# A minibinder against a thioredoxin domain-containing protein

The starting design is an 85-residue helical minibinder that rests its third and fourth helices against a thioredoxin domain-containing protein from Bacteroidota. Every structure here is predicted, and every binding outcome is inferred from those models rather than measured.

Target sequence: MTDSLKQKIATEKGLIAYFYSDRCAPCISLRPKVSQMVGGGFPGMGLVFINSEDHPETTAHFSVFANPAIIVFFEGKEYRRYSKYISINELGGDIERIYTMVFE

Starting design: MEAKEIVERLMELSERRAARGKPDPADKEEALRLLEEFRPYISEEDYEFAYELLYDAYDDPDISADQLEAMSNLLDGMYILAERQ

This is the structural model for those sequences.
Amino acid sequence: MTDSLKQKIATEKGLIAYFYSDRCAPCISLRPKVSQMVGGGFPGMGLVFINSEDHPETTAHFSVFANPAIIVFFEGKEYRRYSKYISINELGGDIERIYTMVFE
Amino acid sequence: MEAKEIVERLMELSERRAARGKPDPADKEEALRLLEEFRPYISEEDYEFAYELLYDAYDDPDISADQLEAMSNLLDGMYILAERQ
Repeated sequence: MTDSLKQKIATEKGLIAYFYSDRCAPCISLRPKVSQMVGGGFPGMGLVFINSEDHPETTAHFSVFANPAIIVFFEGKEYRRYSKYISINELGGDIERIYTMVFE
Repeated sequence: MEAKEIVERLMELSERRAARGKPDPADKEEALRLLEEFRPYISEEDYEFAYELLYDAYDDPDISADQLEAMSNLLDGMYILAERQ
């Protein structure tokens, strides 16, 4: 997982990495909301889900310490990360500010 | 109290907070008591996260909109877990 995620980060114009676990209450409710927001508003963005229990090495590599966590990459660089108090409106607004510059 | 009923009560308190626009100190004790009753159904990690979030939501009148959204998402997820019981 770590190498394939690093390759996607390097090759895709925009990528969202969503770290979750199956026992994580806020992850369960947030995941479909993130998917809907990205698919509806930012179709050029890649979206990858990483089960942190199945991929502890990847989770550690990206310094993710709690679920859910979201890391947004543009053009191979980390743009922003979110944990604890994740807002769909904030995430969407942050993506929107950069998305048009990268995908136009 | 059944798992689902606990979460429904927490959701009622959250709706009351939203209607008031600020926390009612009496609701903090009730919210934390309900969370303690729900503790067997969630991981220790989720319990710690939920405790901090509920404490702040019912203690801090200046809690951010992001934290309130996080509380709503937490309660939605807890409801889904409760349905699996």

On binder helix 3, Asp46 hydrogen-bonds to the backbone of target Ala25, Glu52 forms a salt bridge with target Lys84, and Phe49 and Leu53 lie against target Tyr85. On helix 4, Asp66 and Glu69 bond to target Ser87, Asn73 and Asp76 engage target Lys33, and Ile80 and Leu81 cover target Ile28. Residues belong to the binder unless marked as the target's.

1. What does E45A/N73R do to binding? It is predicted to impair it. Glu45 on helix 3 only grazes target Ala66, whereas Asn73 hydrogen-bonds to target Ser29 and Lys33. The variant cannot be placed reliably, perhaps because arginine brings positive charge beside that lysine. The start remains the working design.

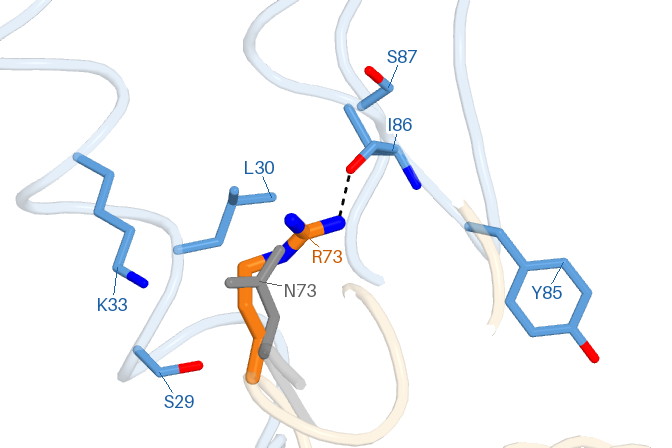
N73R near target Ser29, Lys33 and Ile86, with the old side chain gray, the new one orange and target residues blue. In every panel, a dashed line is a polar contact in that particular model; the text counts only contacts that most of the models share.

2. Would E69Q/A70E be worth keeping? No, predicted binding declines. Glu69 bonds to target Ser87 and the Ile88 backbone, while Ala70 sits against target Tyr85. No dependable pose emerges afterward. Neutral glutamine may hold the backbone less well, or glutamate may crowd the tyrosine.

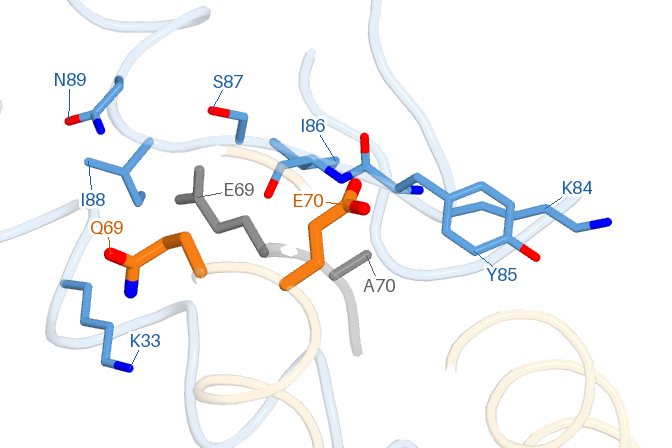
E69Q/A70E beside target Tyr85, Ser87 and Ile88.

3. Is D46V/Q67M a gain or a loss? Seemingly a loss, by prediction. Asp46 meets target Cys24 and Ala25, and Gln67 on helix 4 touches target Tyr85. The variant's placement is uncertain, but valine's side chain cannot make aspartate's hydrogen bond, a plausible cost.

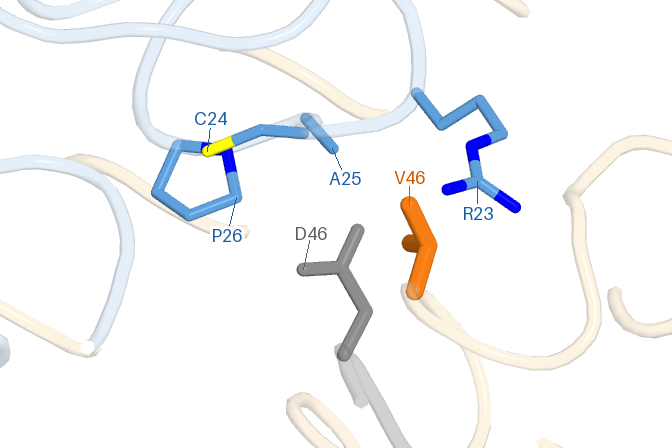
D46V beside target Arg23, Cys24, Ala25 and Pro26.

4. How does S43T/D76E affect binding? It enhances predicted binding. In a binder loop, Thr43 settles against target Arg23, which serine only brushes. Glu76 keeps the salt bridge to target Lys33 and also reaches Ser29, while Asp56 gains a hydrogen bond to target Tyr85. Each substitution adds a carbon that may improve the fit, and both enter the working design.

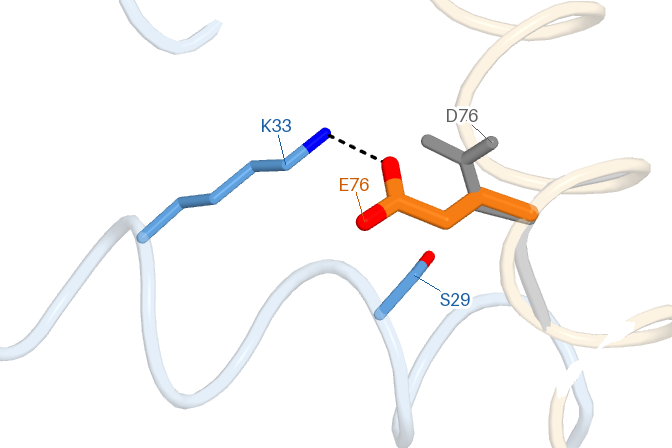
D76E with target Ser29 and Lys33.

5. If L53D/I80P were adopted, would it help? No, modelled binding declines. The new residues still touch target Tyr85 and Ile28, respectively. Arg84 gains a bond to the backbone of target Asp22, and Asp56 loses its bond. Aspartate probably suits an aromatic neighbour less than leucine does, and proline may distort helix 4.

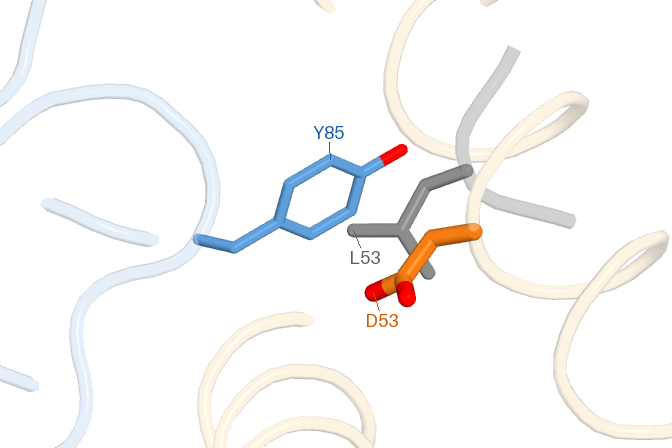
L53D with target Tyr85.

6. Does T43P/D66E come out ahead or behind? Neither; the prediction is a wash, and the working design stays. Proline rests on target Arg23 as threonine does, and Glu66 leaves a negative charge near target Glu90. At target Tyr85, a Phe49 contact replaces the Asp56 bond.

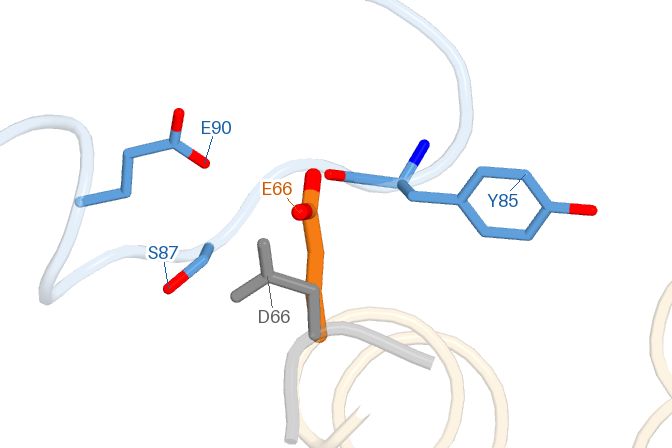
D66E near target Tyr85, Ser87 and Glu90.

7. What does D46S/L74A do? It weakens predicted binding. Ser46 bonds to the backbone of target Arg23 and Ala25 but lacks aspartate's packing against Cys24. Ala74 on helix 4, like leucine, only skims the target. Although Glu45 gains a bond to the backbone of target Asn67, the smaller side chains may fill the site less well.

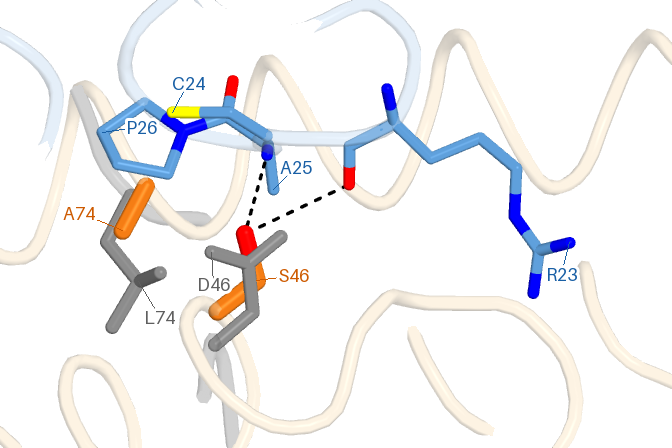
D46S/L74A beside target Arg23, Cys24, Ala25 and Pro26.

8. Is D56E/I80Y worth adopting? No, computed binding falls. Glu56 on helix 3 loses aspartate's bond to target Tyr85, while Tyr80 stays on target Ile28. Phe49 gains packing, but Asp46 and Ala70 lose theirs against target Cys24 and Tyr85, suggesting that the larger residues shift the fit.

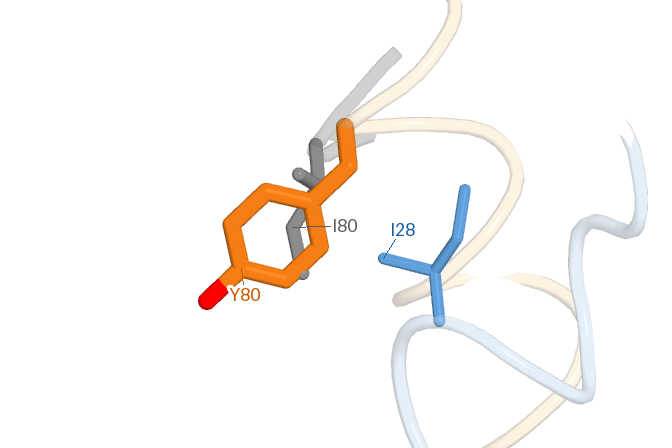
I80Y with target Ile28.

9. Would you call E52D/D62E a gain or a loss? A predicted loss. Asp52 gives up glutamate's packing and salt bridge with target Lys84 and hardly reaches Tyr85; the Asp56 bond also goes. Loop position 62 makes no lasting contact either way, so shortening residue 52 is the likelier cause.

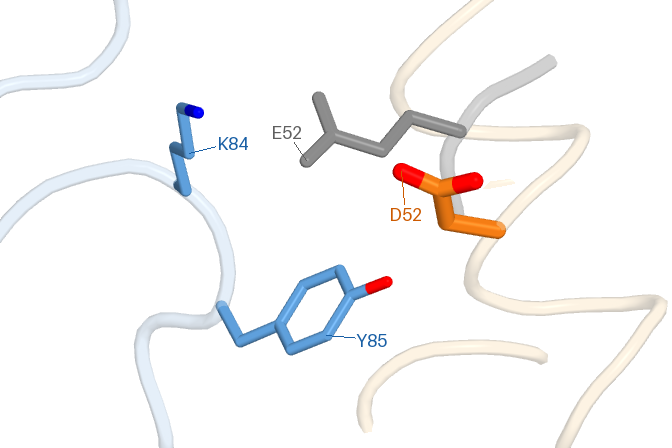
E52D beside target Lys84 and Tyr85.

10. What happens to binding with D56L/L74K? It is predicted to suffer greatly, and no reliable pose remains. Leucine cannot reproduce the Asp56 bond to target Tyr85. Lysine puts a charge where Leu74 brushes nonpolar target Ala25 and Pro26, which could be costly if it is shielded from water.

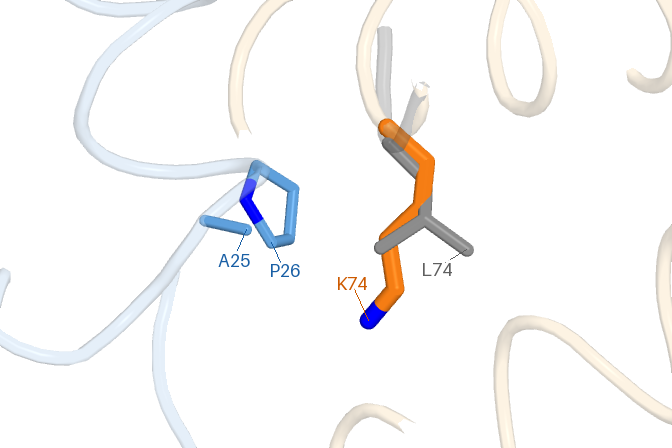
L74K near target Ala25 and Pro26.

11. Would F49M/L74H be worth keeping? Yes, predicted binding improves greatly. Met49 lies against target Lys84 and Tyr85, leaving phenylalanine's contact with target Pro26 to His74, whose ring may fit there better than leucine. Glu69 adds packing on target Ile88 and a bond to the Asn89 backbone. Glu52 trades its salt bridge for a bond to target Tyr85, replacing that of Asp56. Both substitutions join the working design, and neither can be credited alone.

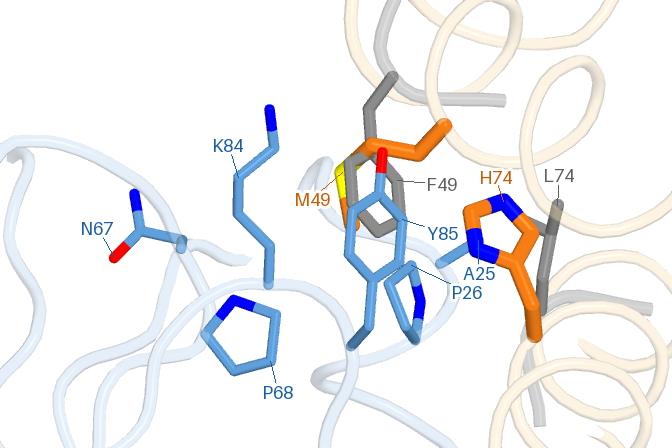
F49M/L74H among target Pro26, Lys84 and Tyr85.

12. Is D66Y/E69Q a gain or a loss? Seemingly a large loss in the model. Tyr66 swaps aspartate's bond to target Ser87 for one to the Tyr85 backbone. Gln69 loses glutamate's whole hold on target Ser87, Ile88 and Asn89, and new contacts elsewhere do not compensate. As in round 2, the backbone here may prefer a charged acceptor.

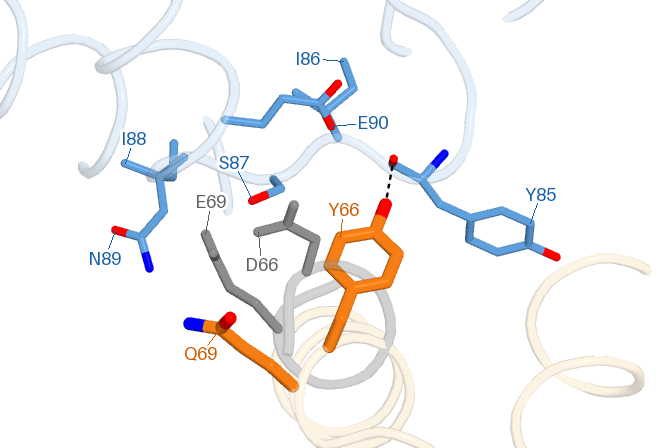
D66Y/E69Q along target Tyr85 through Glu90.

13. What does E76A/I80S do to binding? It sharply impairs it, by prediction. Ala76 loses the salt bridge to target Lys33 and scarcely meets Ser29, while Ser80 only grazes target Ile28, where isoleucine packs. Helix 4 thus gives up both a charge pair and a hydrophobic contact, and either may matter.

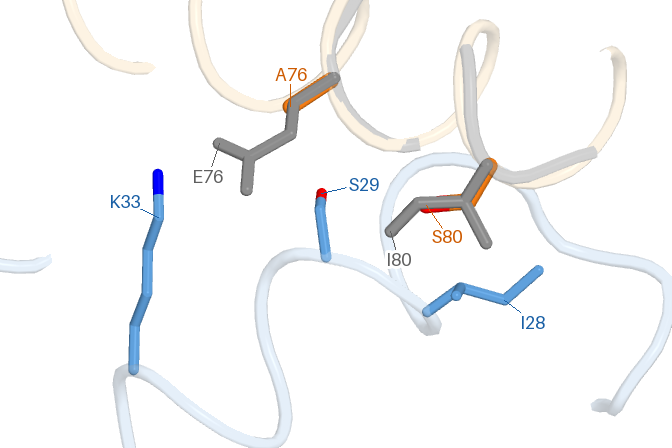
E76A/I80S facing target Ile28, Ser29 and Lys33.

14. If D46E/L53I were adopted, would it pay off? No, predicted binding drops steeply. Glu46 retains contact with target Cys24 and the bond to Ala25, losing only packing on the latter, and Ile53 still meets target Tyr85. These small changes do not explain so large a decline.

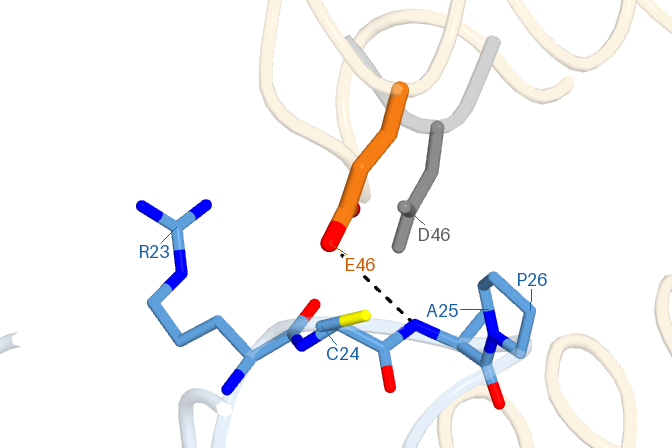
D46E beside target Cys24, Ala25 and Pro26.

15. Does H74V/I80T amount to a gain or a loss? A loss, as modelled. Valine still touches target Pro26, now joined by Met49. Thr80 keeps target Ile28, but positions 80 and 76 both lose target Ser29. The smaller side chains probably cover this target helix less fully.

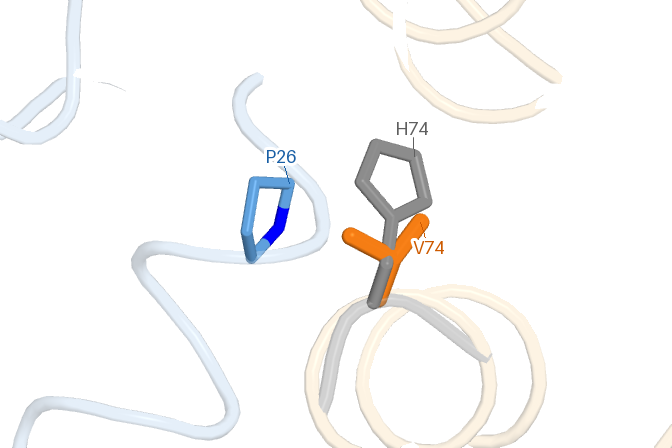
H74V with target Pro26.

16. How does A18I/L81I change binding? It is predicted to enhance it, and both substitutions enter the working design. Ile81 touches target Ala25 and Ile28 just as leucine does, position 18 on helix 1 has no stable target contact before or after, and Glu76 loses its packing on target Ser29. The contacts leave the gain unexplained.

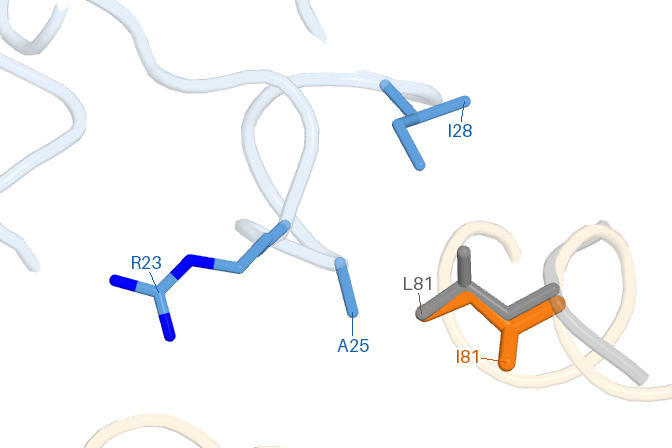
L81I near target Arg23, Ala25 and Ile28.

17. Would G77E/M78E be worth keeping? No, expected binding falls sharply, and the variant has no trustworthy pose. Gly77 and Met78 on helix 4 lightly touch target Ala25, with the glycine also near target Ser29. Two glutamates may force bulk and charge into a tight, largely nonpolar spot.

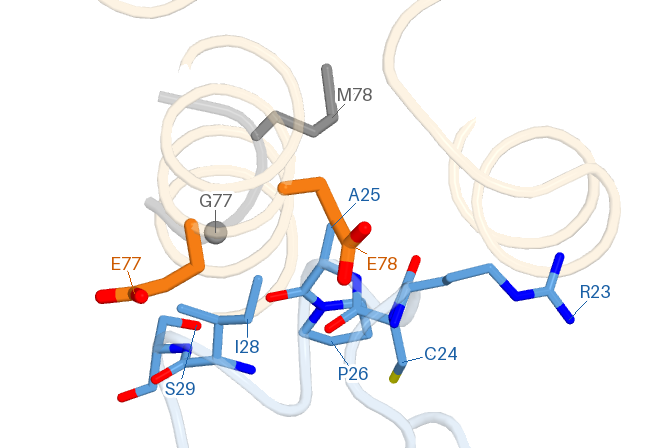
G77E/M78E laid onto the earlier design's pose, near target Ala25, Ile28 and Ser29.

The best design overall comes from round 16 and carries A18I/S43T/F49M/L74H/D76E/L81I. It is predicted to bind far better than the start, with a confidently modelled interface.

Final design: MEAKEIVERLMELSERRIARGKPDPADKEEALRLLEEFRPYITEEDYEMAYELLYDAYDDPDISADQLEAMSNHLEGMYIIAERQ

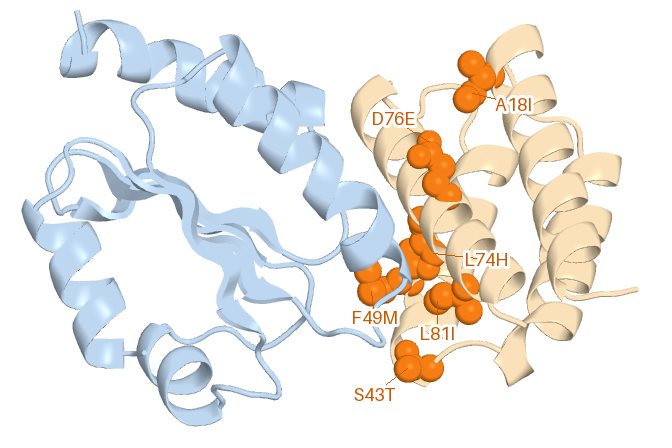
The final complex, with the target pale blue, the binder pale orange and side chains that differ from the start as orange spheres.

The predictions favor three acidic anchors: Asp46 at the backbone of target Ala25, Glu69 at target Ser87 through Asn89, and Glu76 at target Lys33, supported by neutral Asn73. Around target Tyr85, they favor nonpolar Met49 and Leu53, a small Ala70 and the reach of Glu52. His74 suits target Pro26, isoleucines at 80 and 81 suit target Ile28, and either threonine or proline at 43 can meet target Arg23.

Since substitutions come in pairs, these individual preferences remain inferences. The models argue against resizing Asp46, shortening Glu52, neutralizing Glu69 or Glu76, putting polar residues or proline at 80, and introducing charge at 53, 70, 73, 74, 77 or 78.